Researcher: The target is glutaredoxin from Hippea.

Target sequence: MKSIKELPETKGKYVLMFVSNHCPYCRQMEKLMKQIEKDYLDKGIEFYVLNISSNPEIATKYNIMSTPLTYFMNGKEVVGKEMGAVSKRAVELELEELLKAGEFIKKIKKLFGFGKG

Starting nanobody, numbered sequentially: EVQLVESGGGLVQAGDSLRLSCTASGRTSGILHMAWFRQAPGKEREFVSVIRWFSGSTDYADSVRGRFSISADSAKNTVYLQMNSLKPEDTAVYYCAVSNLLSDAARIAESEVNHWGQGTQVTVSS

The two are predicted to dock like this:
């Protein structure tokens, strides 16, 4: 997982986990996410962690009230979220939904030849 | 994948109260905001109220502030709009709306809505 200080400015798919310094479940979730990341290495999903104790303005800006909080992101869209410690299966289901995000629109663009724009 | 069902609309007299409900179903895990918009005949759809799903923080259009109250029951995926001191100007189709966009805006713009309900008619006679 890559540690960041600001939200990514990507249009791609990523996992964004918020953690804090006094967070009993954050270590548990970080270990789980590192394990899962290996299974999704070649699927185009980046994995990020942001510590809100070091970045309190981010917590205020995006109304982050508790940690761990995990967002499954497609660009600016939250495709899914998990609050607190959750199972490996719960995370994998969210990742499978994240992989589906935007696939129908890509197919429509290919069918109608939208290459100029 | 998200479906929104509004209920509670009807015909009332000026000064009456009415309570709208909106229940979300399907893929609800990405919802960050639930909101109410309304559209009067011949007018553009306008923002009424919003609630942030996690914090419970709220905002209101100036025309309804102090008269309307938004609340949520997260266990039921339901948002409510309590409408008090209703006026004929409140006559509109009321739409439930959800947003899953991660932004710092206090309100959500119509363009930021990901899913709309079918709407419920509220008619306030003088």
């Amino acid at each position: 997982m890559k540690s960041i200080k600001e939200l990514p400015e990507t249009k791609g798919k990523y996992v964004l986990m918020f953690v804090s310094n006094h967070c009993p479940y954050c270590r548990q979730m970080e270990k789980l996410m590192k394990q899962i990341e290996k299974d999704y290495l070649d699927k185009g999903i980046e994995f990020y962690v942001l510590n809100i104790s070091s970045n309190p303005e981010i917590a205020t800006k995006y109304n982050i009230m508790s940690t761990p909080l995990t967002y499954f992101m497609n660009g600016k869209e939250v495709v899914g979220k998990e609050m607190g410690a959750v199972s490996k299966r719960a995370v994998e289901l969210e990742l499978e939904e994240l992989l589906k995000a935007g696939e129908f629109i890509k197919k429509i663009k290919k069918l109608f030849g939208f290459g100029k724009g | 994948e998200v479906q929104l069902v509004e209920s509670g609309g009807g015909l009332v007299q000026a000064g009456d109260s009415l309570r709208l409900s909106c229940t979300a179903s399907g893929r609800t895990s990405g919802i960050l905001h639930m909101a109410w918009f309304r559209q009067a005949p011949g007018k553009e759809r306008e923002f009424v109220s919003v609630i942030r799903w996690f914090s419970g923080s709220t905002d209101y259009a100036d025309s309804v502030r102090g008269r309307f109250s938004i609340s949520a029951d997260s266990a039921k995926n339901t948002v409510y709009l309590q409408m008090n001191s209703l006026k004929p100007e409140d006559t509109a189709v009321y739409y439930c709306a959800v947003s899953n966009l991660l932004s710092d805006a206090a309100r959500i713009a119509e363009s930021e809505v990901n899913h709309w309900g079918q709407g419920t008619q509220v008619t306030v006679s003088s």

Modeller: All structures and binding outcomes here are computed predictions, with no experiment behind them.

Researcher: The binder's Leu32, in CDR1, rests against the target's Tyr71 and Val78. Following Leu32Met, how does binding compare with the starting design?

Modeller: It is predicted to be far better, and this variant becomes the template for further replacements. Met32 keeps only Val78, and the binder's Arg27, Phe54 and Ser55 lose contacts too. Flexible methionine may fit more easily, but the contacts don't explain the gain.

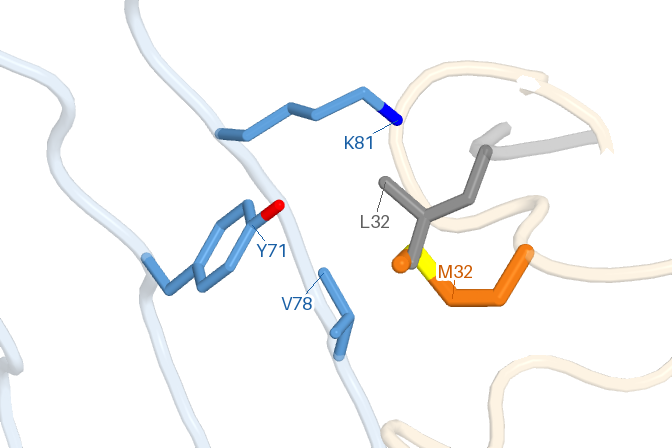
Leu32Met beside Tyr71, Val78 and Lys81, with the old side chain gray, the new one orange and target residues blue. Only one of the repeated predictions is pictured each time, with dashes for its possible hydrogen bonds; the discussion ignores those that don't recur across predictions.

Researcher: Leu101, in CDR3, lies against the target's Lys76. Does Leu101Ile bind more tightly than the template?

Modeller: No, predicted binding is essentially unchanged, so leucine stays. Ile101 touches both Lys76 and Glu77. Either hydrophobic side chain can probably cover their carbon stems.

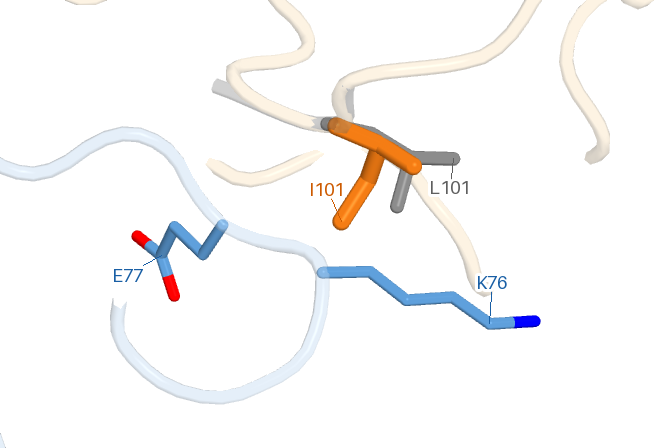
Leu101Ile with the target's Lys76 and Glu77.

Researcher: In CDR1, Arg27 hydrogen-bonds to the target's Val79 backbone, forms a salt bridge with Glu94 and leans on Glu97. Does Arg27Ser improve or spoil binding?

Modeller: It spoils predicted binding badly, and no reliable bound arrangement emerges. Serine presumably lacks both the reach and the positive charge for this acidic patch.

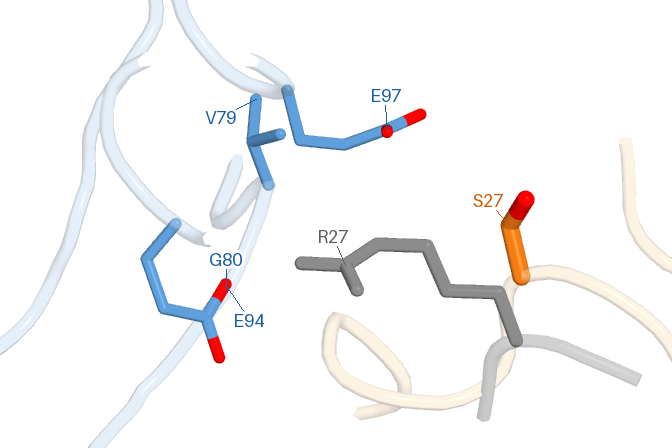
Arg27Ser with the target's Val79, Gly80, Glu94 and Glu97.

Researcher: Ser29, in the same loop, makes a backbone hydrogen bond with the target's Lys81. How does Ser29Met compare?

Modeller: It is predicted to bind worse. That bond disappears, and Met29 only grazes the target's Gly80, Lys81, Glu82 and Glu94. Despite contacts gained elsewhere, a small polar residue seems to seat the loop better.

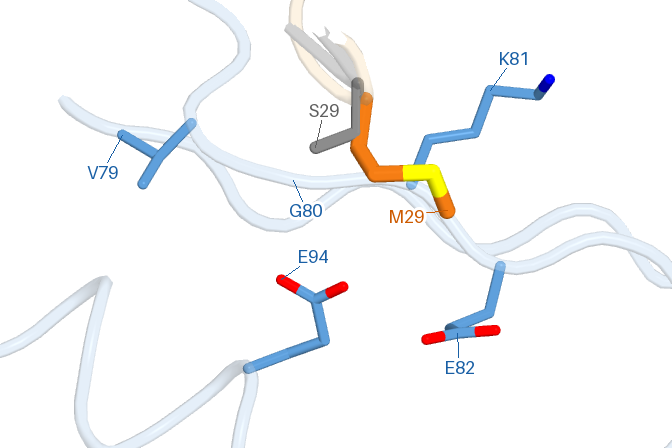
Ser29Met with the target's Val79 through Glu82, and Glu94.

Researcher: Ile108, in CDR3, has no lasting target contact. Does Ile108Thr bind more tightly?

Modeller: No, modelled binding is weaker. Thr108 doesn't engage the target either, though the binder's Met32 picks up Tyr71. The contacts leave this unexplained; isoleucine might support the loop's fold.

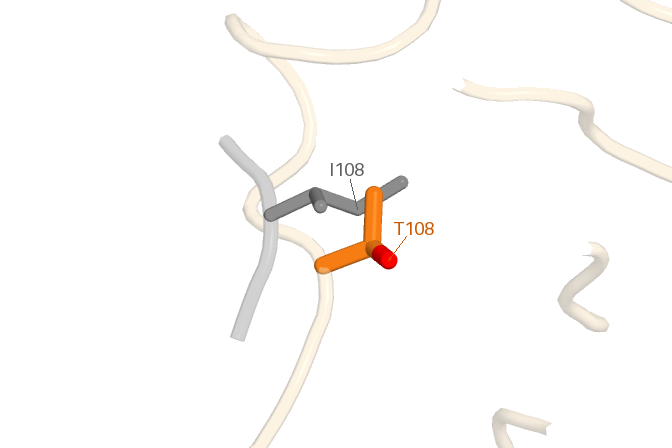
Ile108Thr, with no target residue near enough to draw.

Researcher: Val113, also in CDR3, likewise makes no steady contact. Does Val113Thr help or hurt?

Modeller: It hurts predicted binding. Thr113 stays off the target, while the binder's Arg27 switches its salt bridge from Glu94 to Glu97. Threonine is valine's size but more polar, so it may disturb the loop's internal packing.

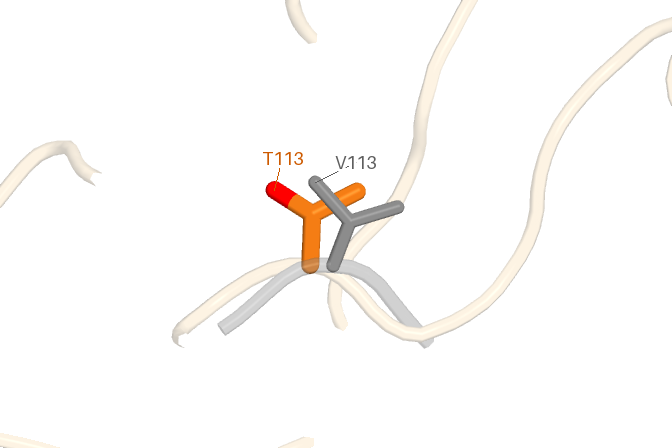
Val113Thr, with the old binder overlaid on the new pose and no target residue close enough to draw.

Researcher: Back at the binder's Leu101, against the target's Lys76, how does Leu101Asp compare?

Modeller: It is predicted to bind far worse, with no dependable pose. Aspartate could in principle pair with lysine, but it removes hydrophobic surface and puts negative charge near the target's Glu77. That would explain why isoleucine is tolerated and aspartate isn't.

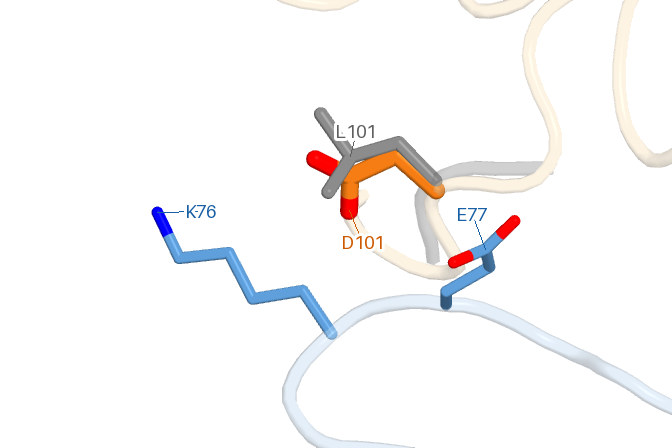
Leu101Asp with the target's Lys76 and Glu77.

Researcher: Phe54, in CDR2, presses against the target's Lys81. Does Phe54Thr bind more tightly?

Modeller: Yes, in the prediction, and it becomes the template, keeping Met32. Thr54 merely brushes the target's Asn63, Met65 and Tyr71. With no firm new contact, one possible reason is that removing the bulky ring lets the loop settle.

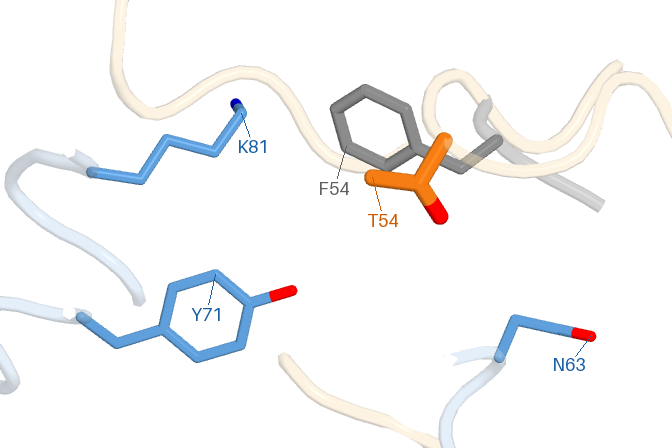
Phe54Thr with the target's Asn63, Tyr71 and Lys81.

Researcher: In CDR3, Asn100 pairs backbone to backbone with the target's Val78, and Asp104 touches Lys61 and forms a salt bridge with it. Does Asn100Ser + Asp104Ser improve or spoil binding?

Modeller: The pair spoils predicted binding. Ser100 keeps the backbone bond, and Ser104 touches Lys61 and Tyr62 without the salt bridge. Losing that charge pair could matter, but this variant can't separate the replacements.

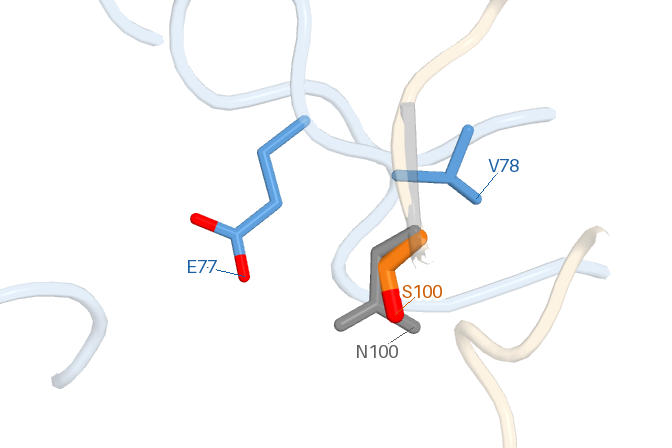
Asn100Ser with the target's Glu77 and Val78.

Researcher: How does Asn100Ser alone compare, at that same Val78 contact?

Modeller: It too is predicted to bind worse, so Asp104Ser isn't needed for a decline. The backbone bond survives, but the binder's Asn114 loses its hydrogen bond to the target's Glu77. Asparagine's amide may help organize this part of the loop.

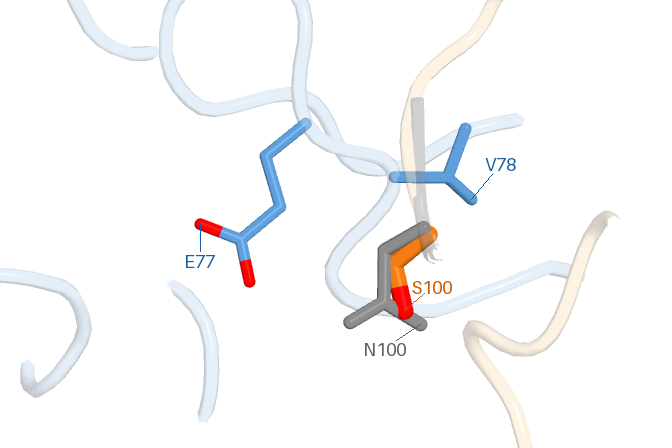
Asn100Ser alone, beside the target's Glu77 and Val78.

Researcher: Asn114, in CDR3, hydrogen-bonds to the target's Glu77. Does Asn114Gln bind more tightly?

Modeller: No, computed binding is weaker. Gln114 holds no steady contact with the target. The amide is the same, but an extra methylene probably moves it out of position.

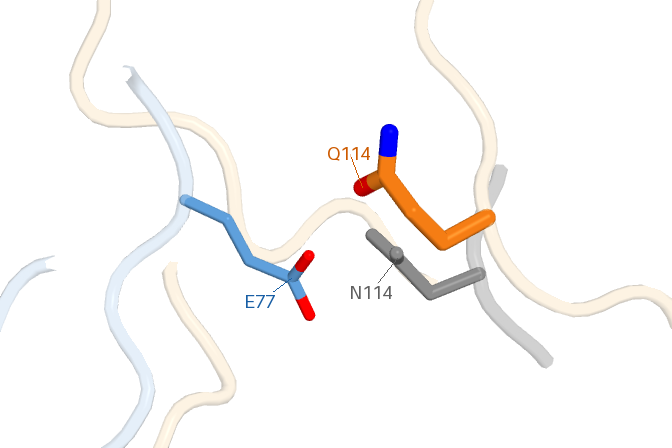
Asn114Gln with the target's Glu77.

Researcher: Gly30, in CDR1, skims the target's strand from Val78 to Lys81, and Asn100 pairs with Val78. Does Gly30Pro + Asn100Arg help or hurt?

Modeller: It hurts predicted binding greatly. Pro30 sits against Val78, Val79 and Gly80, and Arg100 touches Glu77 while keeping the backbone bond. However, the binder's Ile31 loses its backbone hydrogen bond to Lys81. Proline may distort CDR1, or arginine may crowd the strand; neither is isolated.

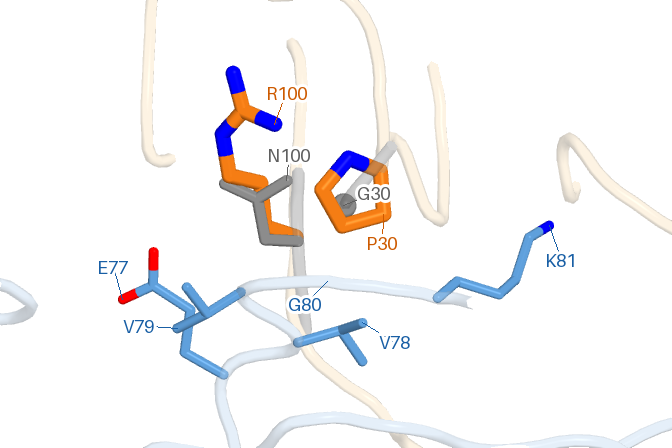
Gly30Pro + Asn100Arg along the target's Glu77 through Lys81.

Researcher: Ser55, in CDR2, touches the target's Asn63, while Val113 has no steady partner. How does Ser55Pro + Val113Tyr compare?

Modeller: It is predicted to bind better, and both replacements join the template. Pro55 rests on Asn63 and Met65, while Tyr113 stays off the target. The binder's Met32 gains Lys81, and its Asn114 lets go of Glu77, so that bond appears dispensable here. Proline may stiffen CDR2 and tyrosine may support CDR3, but the credit can't be divided.

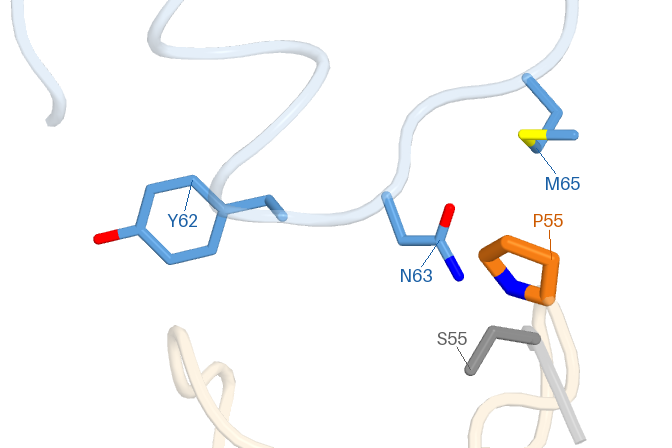
Ser55Pro with the target's Tyr62, Asn63 and Met65.

Researcher: Pro55 now covers the target's Asn63 and Met65, and Asn100 hydrogen-bonds to the Val78 backbone. Does Pro55Ser + Asn100Ser bind more tightly?

Modeller: No, predicted binding is weaker. Ser55 loses Met65, while Ser100 keeps the backbone pairing and adds a hydrogen bond to Glu77. The binder's Ser29 and Ile31 lose their bonds to Lys81, and Ser29 also loses Glu94, suggesting CDR1 shifts. Asn100Ser is already unfavorable in an earlier template, so this doesn't establish proline's value.

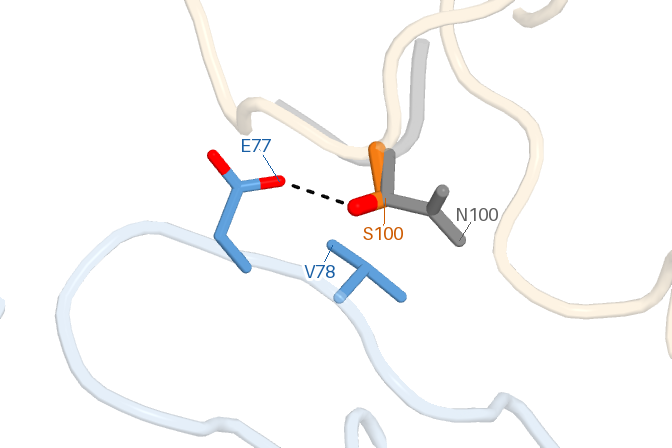
Asn100Ser, from the paired replacement, with the target's Glu77 and Val78.

Researcher: With Pro55 on those same partners and Asp104 against the target's Lys61 and Tyr62, does Pro55Ser + Asp104Ser improve or spoil binding?

Modeller: It spoils modelled binding. Ser55 hydrogen-bonds to Asn63 but again loses Met65, while Ser104 keeps both neighbors. Both variants restoring Ser55 fare worse, consistent with a useful Met65 contact, though here the charge lost near Lys61 could be responsible.

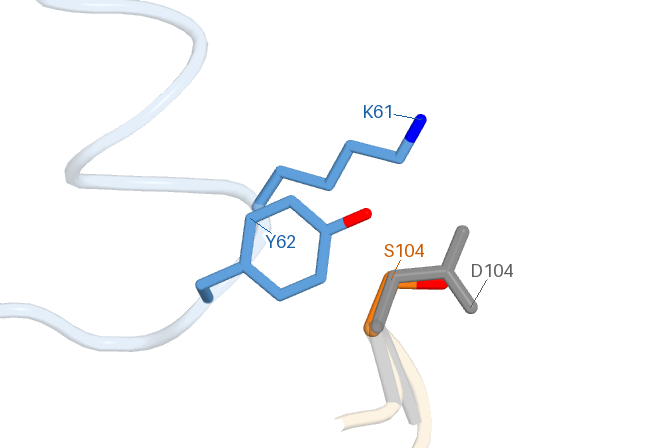
Asp104Ser with the target's Lys61 and Tyr62.

Researcher: How does Pro55Trp compare, at the same contact with the target's Asn63 and Met65?

Modeller: It is predicted to bind comparably, so proline stays. Trp55 keeps both partners and extends to the target's Ile64, Leu69 and Met83. The site apparently accepts a large hydrophobic ring, but the wider coverage brings no clear benefit.

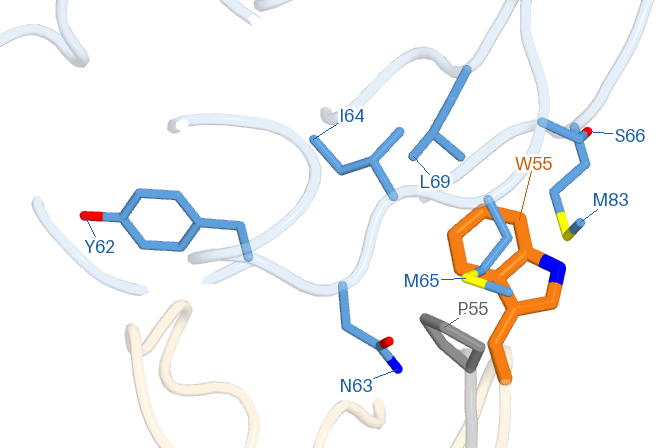
Pro55Trp with the target's Tyr62 through Ser66, Leu69 and Met83.

Researcher: Ser57, in CDR2, has no persistent target contact. Does Ser57Lys bind more tightly?

Modeller: No, predicted binding is weaker. Lys57 finds no partner, and the binder's Arg27 loses its salt bridge with the target's Glu97. The local contacts don't explain that change in another loop.

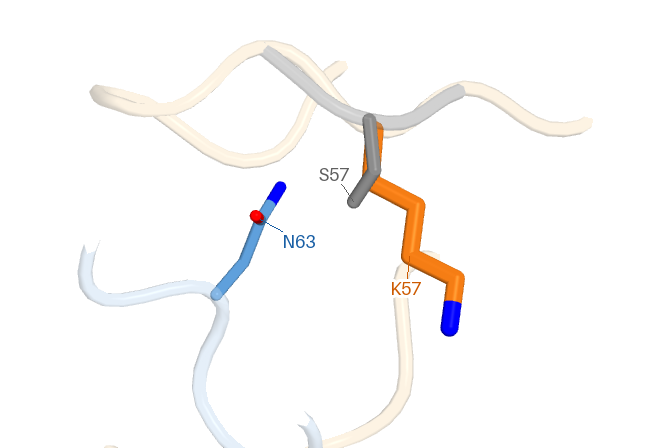
Ser57Lys with the target's Asn63.

Researcher: Which design is best overall?

Modeller: The template carrying Leu32Met + Phe54Thr + Ser55Pro + Val113Tyr. It is predicted to bind far better than the start, with a confidently modelled interface.

Its sequence: EVQLVESGGGLVQAGDSLRLSCTASGRTSGIMHMAWFRQAPGKEREFVSVIRWTPGSTDYADSVRGRFSISADSAKNTVYLQMNSLKPEDTAVYYCAVSNLLSDAARIAESEYNHWGQGTQVTVSS

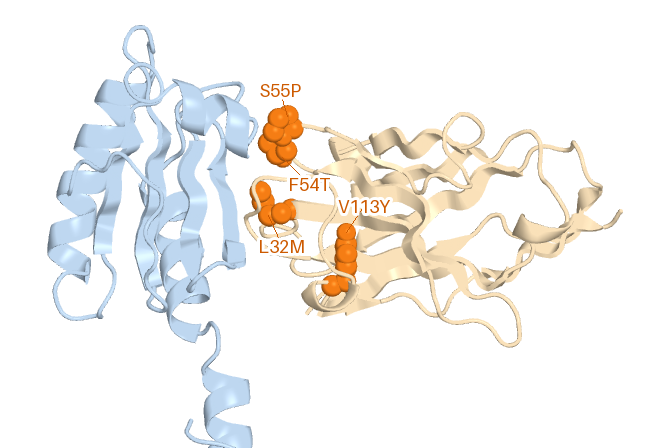
The final complex, with the target pale blue, the binder pale orange and side chains differing from the start as orange spheres.

Researcher: What does this target want from a binder?

Modeller: The predictions favor gripping the target's Lys76 to Lys81 stretch through backbone hydrogen bonds from the binder's Ile31, Asn100 and Leu102. In CDR1, they favor long, positive Arg27 facing the target's Glu94 and Glu97, small polar Ser29, and flexible, hydrophobic Met32 over Tyr71, Val78 and Lys81.

In CDR3, they favor asparagine at 100 and leucine or isoleucine at 101. Leu102 covers the target's Leu7, Tyr62, Tyr71 and Met73, and Asp104 meets Lys61 and Tyr62, though neither is varied alone. In CDR2, threonine is preferred to phenylalanine at 54, and proline or tryptophan suits 55, against the target's Asn63 and Met65.

The predictions argue most strongly against serine at binder position 27, aspartate at 101 and Gly30Pro + Asn100Arg. They also disfavor methionine at 29, serine at 100, glutamine at 114, lysine at 57 and threonine at 108 or 113, so even positions that don't touch the target need care.